# Editing a nanobody against nitrogen regulatory protein P-II

P-II is a bacterial signaling protein that helps regulate nitrogen metabolism. The site considered here is a largely helical surface that mixes acidic and small nonpolar side chains, with a loop arginine at one edge.

Target sequence: MKRITAIIKPFKLDEVREALAEAGLTGLTVTEVKGFGRQKGHTELYRGAEYVVDFLPKVKIEVVVTDAQCEEVIDAIVGAARTGKIGDGKIFVSPIDRVIRIRTGEENEAAI

Starting nanobody sequence: QVQLQESGGGLVQPGGSLRLSCAASGFPVENYNMSWVRQAPGEGREWVSYIRLIGDPTYYADSVKGRFTIARDNVKNTLYLLMDSLKSDDTAVYYCARVRPGKYSGENLGNLDVWGQGTQVTVSS

Structure prediction before any mutation:
């Protein structure tokens, strides 16, 4: 089992959700985050002084998949989220040892 | 408005080379896994090659491995099939096709949702 974590541009969320549904996934977690990277910030004024604001809004998506689904889900997310411009984000893939559905106690692949 | 248009087919002698092109419109080719499929006279469609959108890994049918190369140009929004060491058995109509969003394998023809019209390749002395 793998956890797929995707940091994407906020305006791509609906397209990624659609692609994941096409891949047969309807359960996902979404978190609003701030990102810093190669995408340049902009100049703002604070108490009369200029400074560069480097953090930009991003969305973090998390989904847990079987090992067999992993590559298909990665392709779905990249295909939906990619613009070809700086700030498209990254995907992180982590192993998951156990999954437990809180309501039923179902474990692992039965709980996904 | 999603379309694929193949070109570059023709008559070639055994051992010759051809480059097929597939111009895509209505979608960016870099965001999809993409396939080449061929159909010989009187036969069903046979998967030839596909290229993955991540890192551009390439996959080939055993019958063409080592002789054919799939590539894409994201600036021109075009998929290519470079065919070397052509044999008479390579005579077919060649189609490019897009892998459906949310699917992975371009080898499975059921995963292909947009097809070009095809270009004829004839290998004959």
């Amino acid at each position: 089992m793998k956890r797929i974590t995707a940091i994407i541009k906020p305006f791509k969320l609906d397209e990624v959700r659609e692609a994941l549904a096409e891949a047969g996934l309807t359960g996902l977690t979404v978190t609003e985050v701030k990102g810093f990277g190669r995408q340049k910030g902009h100049t703002e004024l604070y108490r009369g002084a200029e400074y560069v604001v480097d953090f930009l809004p991003k969305v973090k998506i998390e989904v847990v998949v079987t090992d067999a689904q992993c590559e298909e889900v990665i392709d779905a997310i990249v295909g939906a989220a990619r613009t070809g411009k700086i700030g498209d984000g990254k995907i992180f893939v982590s192993p998951i040892d156990r999954v437990i559905r809180i309501r039923t106690g179902e474990e692992n692949e039965a709980a996904i | 408005q999603v379309q694929l248009q193949e070109s570059g087919g023709g008559l070639v002698q055994p051992g010759g080379s051809l480059r097929l092109s597939c111009a895509a419109s209505g979608f960016p080719v870099e965001n999809y896994n993409m396939s080449w499929v061929r159909q010989a006279p009187g036969e069903g469609r046979e998967w030839v090659s596909y290229i993955r959108l991540i890192g551009d890994p390439t996959y080939y049918a055993d019958s063409v491995k080592g002789r054919f190369t799939i590539a894409r140009d994201n600036v021109k929004n075009t998929l290519y099939l470079l065919m070397d060491s052509l044999k008479s058995d390579d005579t077919a109509v060649y189609y490019c096709a897009r892998v459906r969003p949310g699917k992975y394998s371009g080898e499975n023809l059921g995963n292909l949702d947009v097809w070009g019209q095809g270009t004829q390749v004839t290998v004959s002395s």

Numbering runs sequentially along each chain, without an antibody scheme. All effects on binding are estimated from modeled structures, and none has been tested experimentally. Each trial edits the binder's loops (CDR1, CDR2 or CDR3) in the parent sequence, the best design so far, and only improvements are carried forward.

## Trial 1: p.Asn31Trp

In CDR1, Asn31 rests against target Gly79 and Arg82 and hydrogen-bonds to the Arg82 backbone. As a variant of the parent sequence, p.Asn31Trp is predicted to be a much weaker binder. No reliable pose emerges, but tryptophan may be too bulky to sit so near the target backbone.

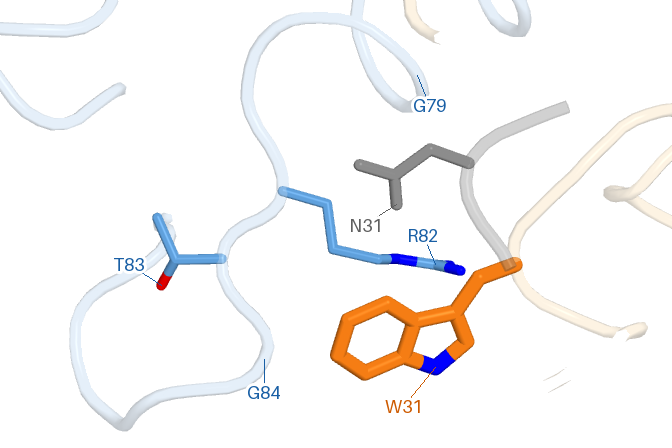
The p.Asn31Trp edit near target Gly79 and Arg82, with the old side chain gray, the new one orange and target residues blue. In every panel, a dashed line is a polar contact in that particular model; some don't hold up in repeat predictions, and the text doesn't count them.

## Trial 2: p.Lys103Asp

Lys103 in CDR3 only grazes target Glu72. Owing to p.Lys103Asp, the modeled complex weakens. Its geometry is uncertain, though repulsion between aspartate and this acidic patch is a plausible cause.

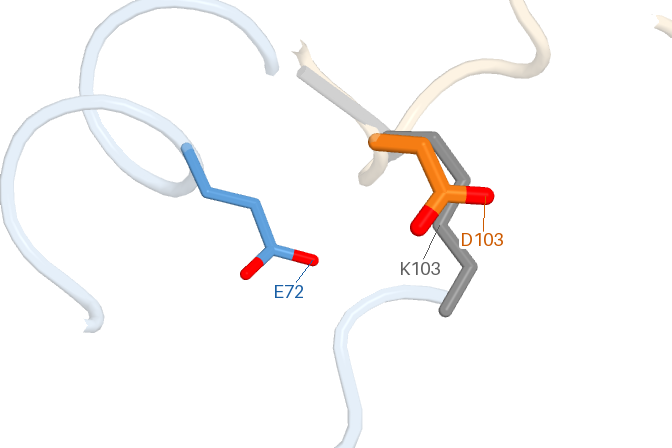
The p.Lys103Asp edit beside target Glu72.

## Trial 3: p.Leu53Thr

Leu53 in CDR2 lies against target Asp75 and Val78, and its backbone hydrogen-bonds to Arg82. When evaluated, p.Leu53Thr hurts predicted binding badly. The variant cannot be placed reliably; shorter, more polar threonine probably covers Val78 poorly.

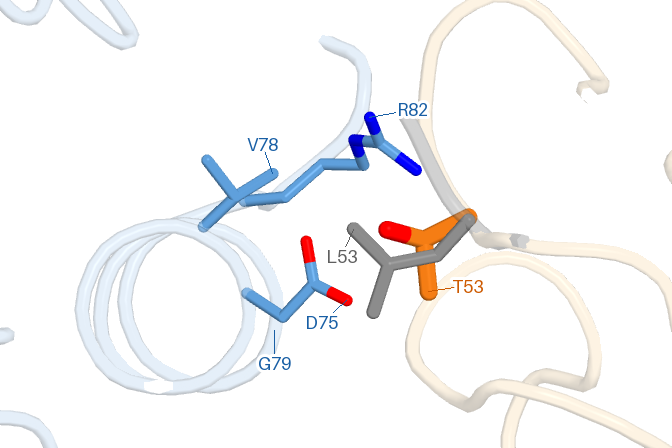
The p.Leu53Thr edit, overlaid on the parent pose, near target Asp75 and Val78.

## Trial 4: p.Leu53Tyr

The same binder leucine, next to target Val78, now becomes aromatic. Predicted binding with p.Leu53Tyr worsens sharply. The new contacts are unresolved, but a rigid ring may not fit the space leucine occupies.

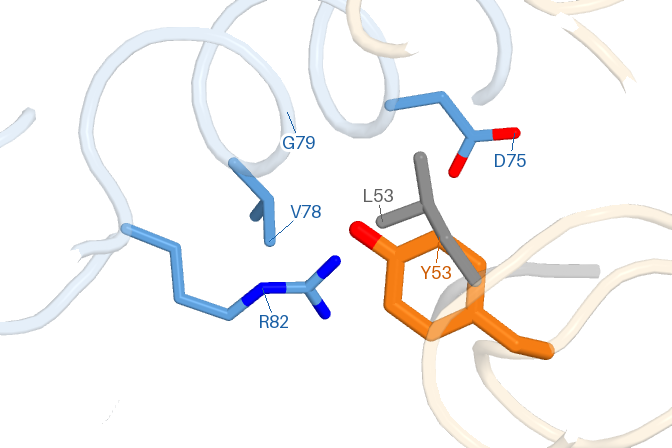
The p.Leu53Tyr edit near target Asp75, Val78 and Arg82.

## Trial 5: p.Arg52Lys and p.Leu53Asn

Binder Arg52 forms salt bridges with target Glu71 and Asp75, while neighboring Leu53 covers target Val78. Together, these CDR2 edits strongly disfavor binding in the model. No dependable pose results. Lysine may span two acids less well than arginine, and asparagine gives up nonpolar surface, but their effects cannot be separated.

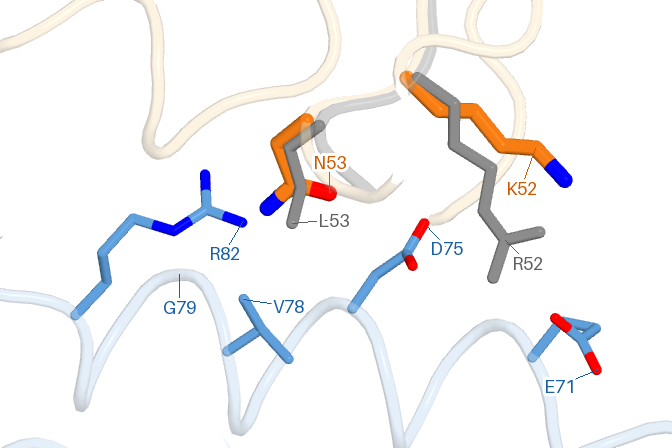
The p.Arg52Lys and p.Leu53Asn edits, overlaid on the parent pose, near target Glu71, Asp75 and Val78.

## Trial 6: p.Asn31Ser and p.Pro101Lys

Binder Asn31 bonds to the backbone of target Arg82, whereas Pro101 in CDR3 just brushes target Glu22. The double variant is predicted to be a weaker binder than the parent sequence.

Lys101 gains a salt bridge to target Glu15, but Ser31 keeps only a faint contact with target Gly79, and binder Ile54 leaves target Asp75. These losses seem to outweigh the new bridge.

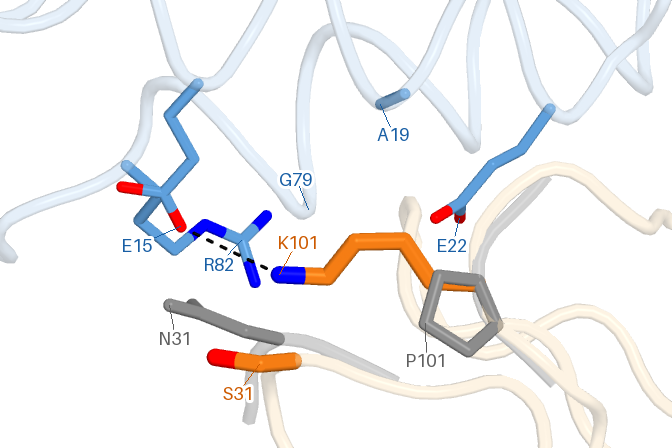
The p.Asn31Ser and p.Pro101Lys edits with target Glu15, Glu22, Gly79 and Arg82.

## Trial 7: p.Gly102Lys

Gly102 in CDR3 skims target Ala19, Glu22, Ala23, Glu72 and Ala76. With p.Gly102Lys, the complex is expected to weaken. The pose is uncertain, but there may be too little room for a long side chain, even with acids nearby.

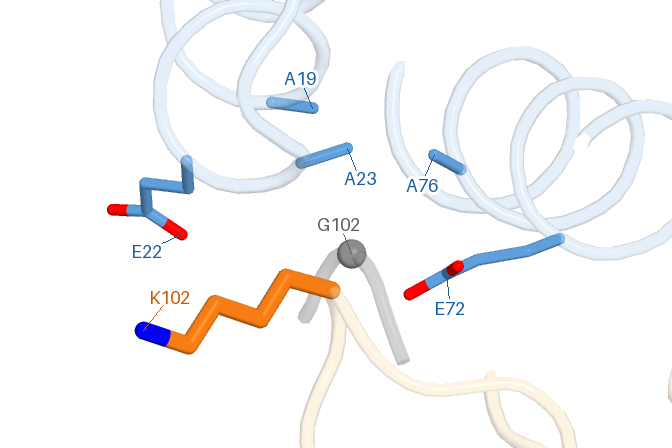
The p.Gly102Lys edit among target Ala19, Glu22, Glu72 and Ala76.

## Trial 8: p.Lys103Asn

This edit neutralizes binder Lys103, at the fringe of target Glu72. In the model, p.Lys103Asn hurts binding severely and leaves no clear pose. Taken with the aspartate result, this suggests that the positive charge matters even without close contact.

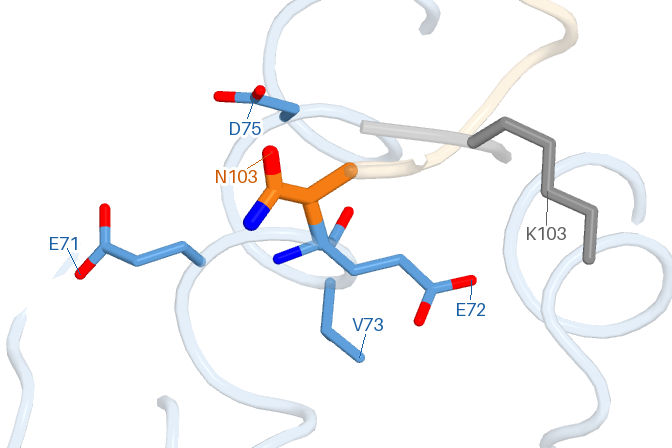
The p.Lys103Asn edit near target Glu71, Glu72 and Asp75.

## Trial 9: p.Asn31Thr

Threonine replaces the binder asparagine that meets target Gly79 and Arg82. Computed binding with p.Asn31Thr worsens greatly. Contacts cannot be assigned, but threonine, though polar, probably lacks the reach to reproduce the amide's hydrogen bond.

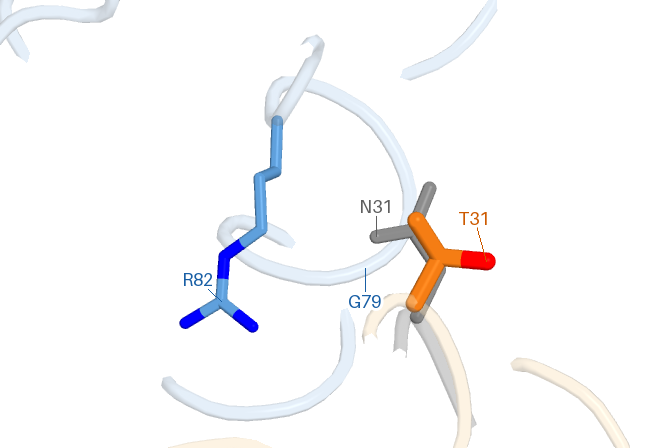
The p.Asn31Thr edit beside target Gly79 and Arg82.

## Trial 10: p.Glu30Tyr

Binder Glu30 leans on target Arg82 and hydrogen-bonds to it through its own backbone. Within CDR1, p.Glu30Tyr favors predicted binding and joins the parent sequence.

Tyr30 keeps both interactions, while binder Leu53 loses its contact with target Asp75. The ring may offer arginine a broader surface, although the contacts alone do not explain the gain.

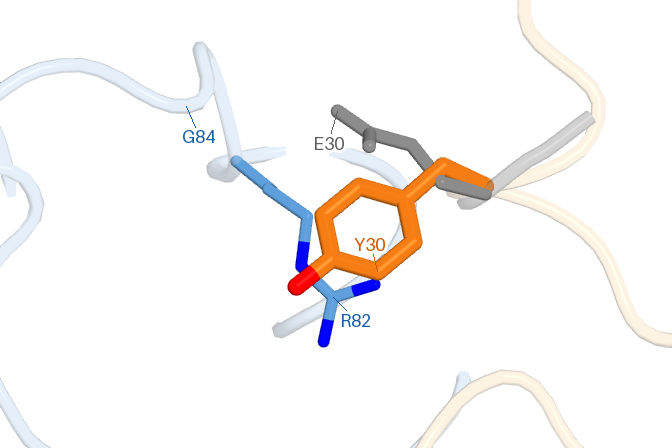
The p.Glu30Tyr edit beside target Arg82 and Gly84.

## Trial 11: p.Tyr30Val and p.Arg52Ala

Binder Tyr30 meets target Arg82, and binder Arg52 bridges target Glu71 and Asp75. This variant is expected to bind far more weakly than the parent sequence. It has no trustworthy pose. Removing the salt bridges is a likely cost, though losing the ring could contribute.

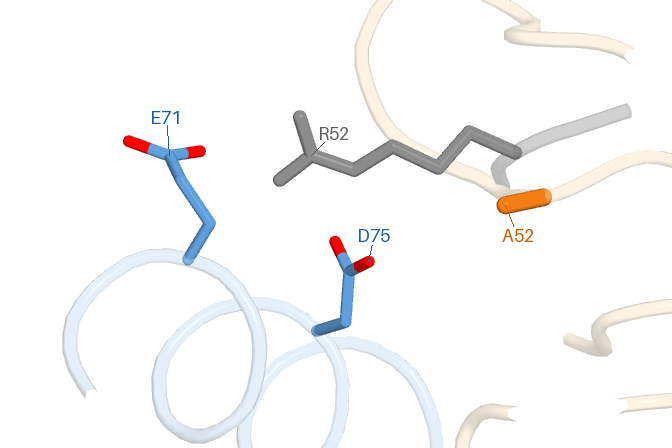
The p.Arg52Ala edit near target Glu71 and Asp75.

## Trial 12: p.Pro101Arg and p.Tyr104Lys

In CDR3, Pro101 scarcely reaches target Glu22, and Tyr104 lies against target Glu71 and Glu72. Owing to these edits, the modeled complex strengthens, and both are carried forward.

Arg101 forms a salt bridge with target Glu15, contacts Ala19, Gly79 and Ala80, and hydrogen-bonds to the Gly79 backbone. Lys104 rests on target Glu72 and bonds to it through its own backbone. Both added charges plausibly suit this acidic surface, and neither edit can take sole credit.

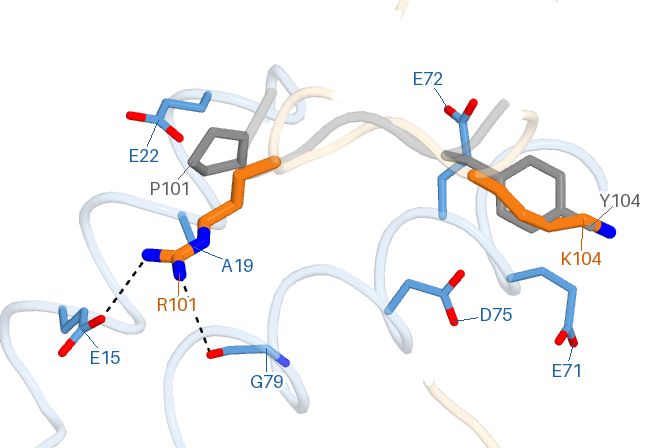
The p.Pro101Arg and p.Tyr104Lys edits with target Glu15, Ala19, Glu72 and Gly79.

## Trial 13: p.Arg52Phe and p.Leu53Val

Binder Arg52 pairs with target Glu71 and Asp75, and binder Leu53 covers target Val78. Evaluated together, the edits greatly hurt predicted binding. The arrangement is unresolved, but phenylalanine cannot form salt bridges, and valine may fall short of Val78.

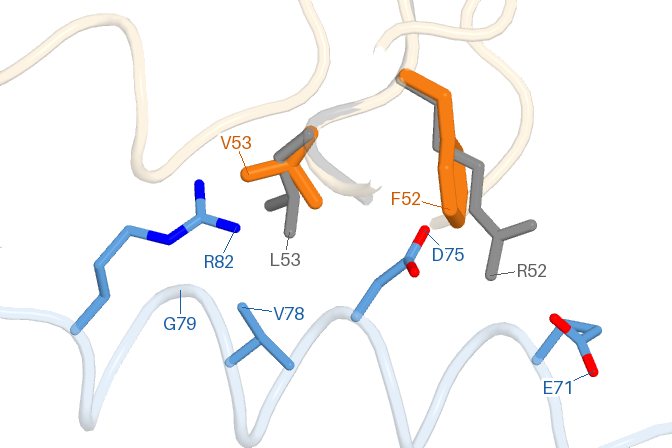
The p.Arg52Phe and p.Leu53Val edits, overlaid on the parent pose, near target Glu71, Asp75 and Val78.

## Trial 14: p.Ile54Arg and p.Lys104Asn

Ile54 in CDR2 nestles against target Ile74, Asp75 and Val78, while binder Lys104 engages target Glu72. Modeled binding with this pair worsens sharply.

Arg54 bridges target Glu71 and Asp75 and touches Ile74, but no longer Val78. Binder Arg52 loses its Glu71 bridge and its packing against both acids, and Asn104 touches target Glu72 without the hydrogen bond. The arginines may compete for the same partners, though either edit could be responsible.

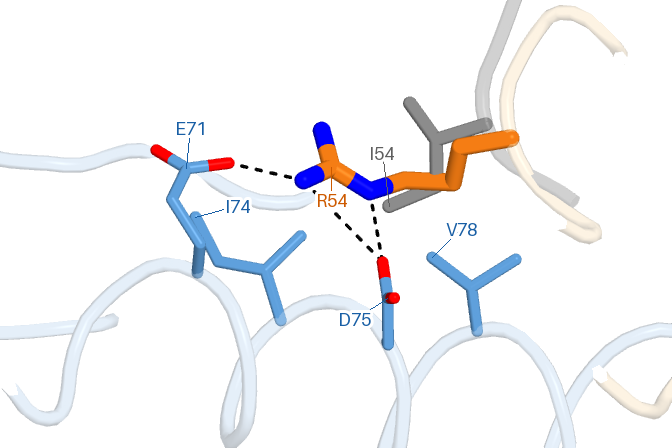
The p.Ile54Arg edit with target Glu71, Ile74, Asp75 and Val78.

## Trial 15: p.Asn31Gln and p.Lys103Asn

Binder Asn31 now bonds to the backbones of target Gly79 and Arg82, and binder Lys103 still grazes target Glu72. These interface edits strongly disfavor predicted binding, with no settled pose. Since p.Lys103Asn alone is very costly in an earlier parent sequence, glutamine's share is unknown.

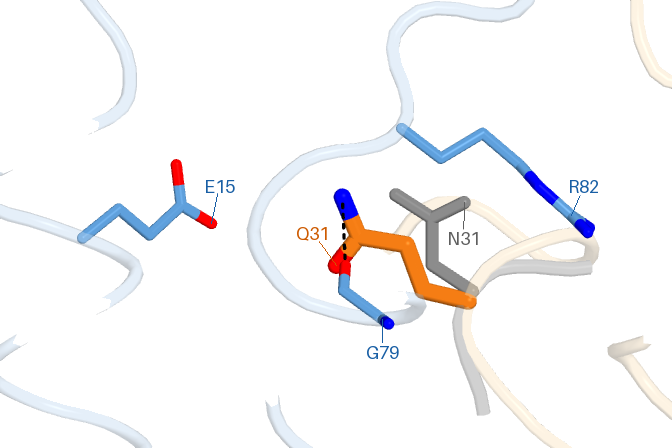
The p.Asn31Gln edit near target Glu15, Gly79 and Arg82.

## Trial 16: p.Pro57Glu

Pro57 in CDR2 makes no lasting contact with the target. The p.Pro57Glu variant is predicted to be a stronger binder and becomes the parent sequence. Glu57 has no consistent target partner either, so the contacts leave this gain unexplained.

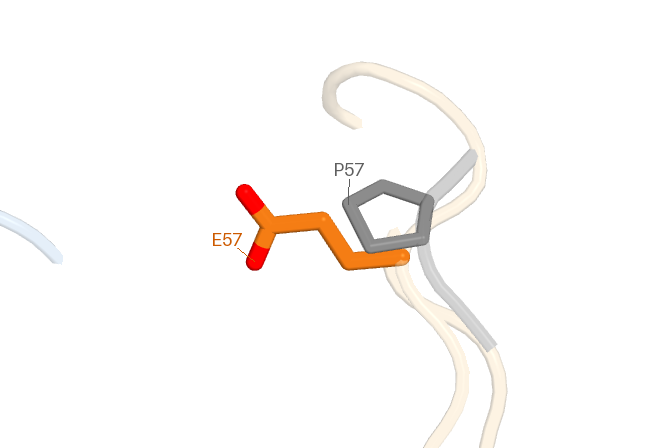
The p.Pro57Glu edit, with no target residue close enough to draw.

## Trial 17: p.Ile54Tyr and p.Arg101Leu

Binder Ile54 touches target Ile74, Asp75 and Val78, and binder Arg101 engages target Glu15, Ala19 and Gly79. Owing to the two edits, the computed complex weakens greatly.

Tyr54 retains only target Val78, while Leu101 lies on target Ala19, Gly79 and Ala80 without arginine's polar bonds. Binder Leu53 regains target Asp75, but binder Arg52 and Leu53 lose hydrogen bonds to target Glu71 and Arg82, respectively. Both the missing charge and a shifted CDR2 may contribute.

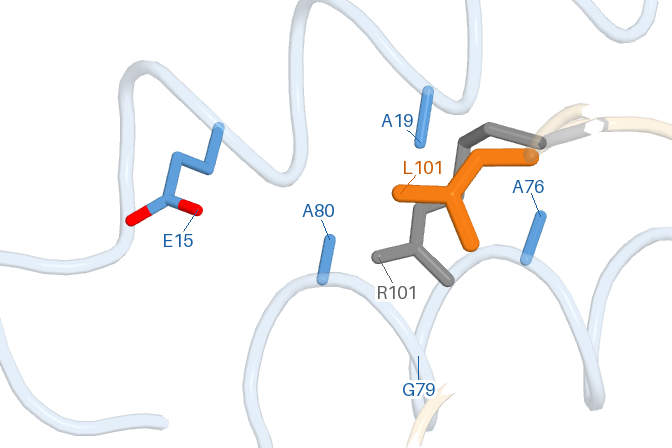
The p.Arg101Leu edit near target Glu15, Ala19, Gly79 and Ala80.

## Trial 18: p.Asn33Arg

Asn33 in CDR1 hydrogen-bonds to target Asp75. On evaluation, p.Asn33Arg hurts predicted binding severely. Arg33 forms a salt bridge with that aspartate, and binder Leu53 and Arg101 gain packing, so the contacts do not explain the drop. Crowding another positive charge near binder Arg52 is one possibility.

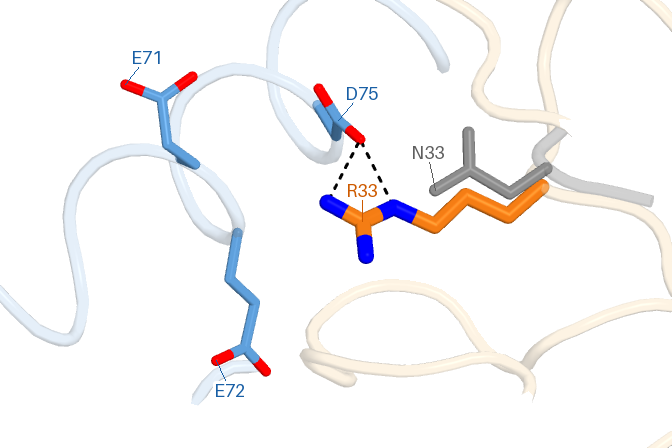
The p.Asn33Arg edit near target Glu71, Glu72 and Asp75.

## Trial 19: p.Leu53Trp

Binder Leu53 still covers target Val78 and bonds through its backbone to target Arg82. Expected binding with p.Leu53Trp worsens greatly, and no convincing pose appears. As with tyrosine, the ring is probably too large.

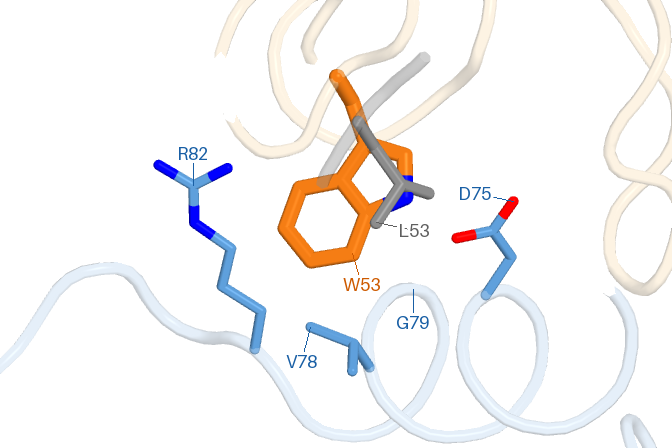
The p.Leu53Trp edit near target Asp75, Val78 and Arg82.

## The final design

The best design carries p.Glu30Tyr, p.Pro57Glu, p.Pro101Arg and p.Tyr104Lys. It is predicted to bind far better than the starting nanobody, and its interface is modeled with confidence.

Final sequence: QVQLQESGGGLVQPGGSLRLSCAASGFPVYNYNMSWVRQAPGEGREWVSYIRLIGDETYYADSVKGRFTIARDNVKNTLYLLMDSLKSDDTAVYYCARVRRGKKSGENLGNLDVWGQGTQVTVSS

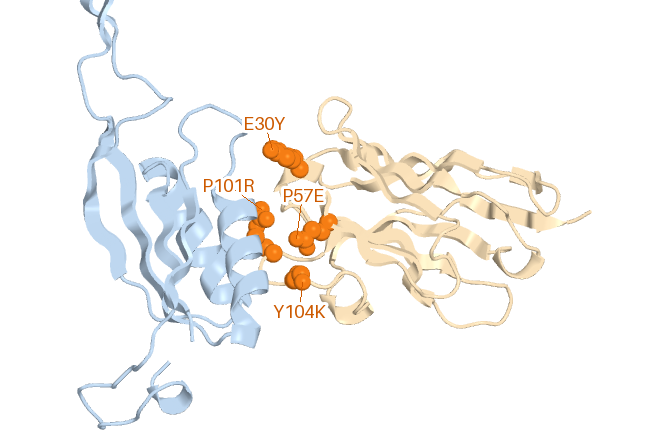
The final complex, with the target pale blue, the binder pale orange and side chains that differ from the start as orange spheres.

## What this target wants from a binder

The predictions favor well-placed positive charge: binder Arg52 facing target Glu71 and Asp75, binder Arg101 reaching target Glu15, and binder lysines at 103 and 104 near target Glu72. They also favor compact amides at binder positions 31 and 33, bonding to the target backbone and Asp75, respectively. Aliphatic Leu53 and Ile54 suit target Val78, and aromatic Tyr30 suits target Arg82. Binder Glu57 is preferred for reasons that remain unclear. The evidence for positions 52, 54, 101 and 104 comes only from paired edits.

The models argue against resizing binder Asn31 or Leu53, putting a long side chain at Gly102, or removing the positive charge at 103. They also disfavor extra arginines around the acids that Arg52 already engages: a new salt bridge can accompany much weaker predicted binding.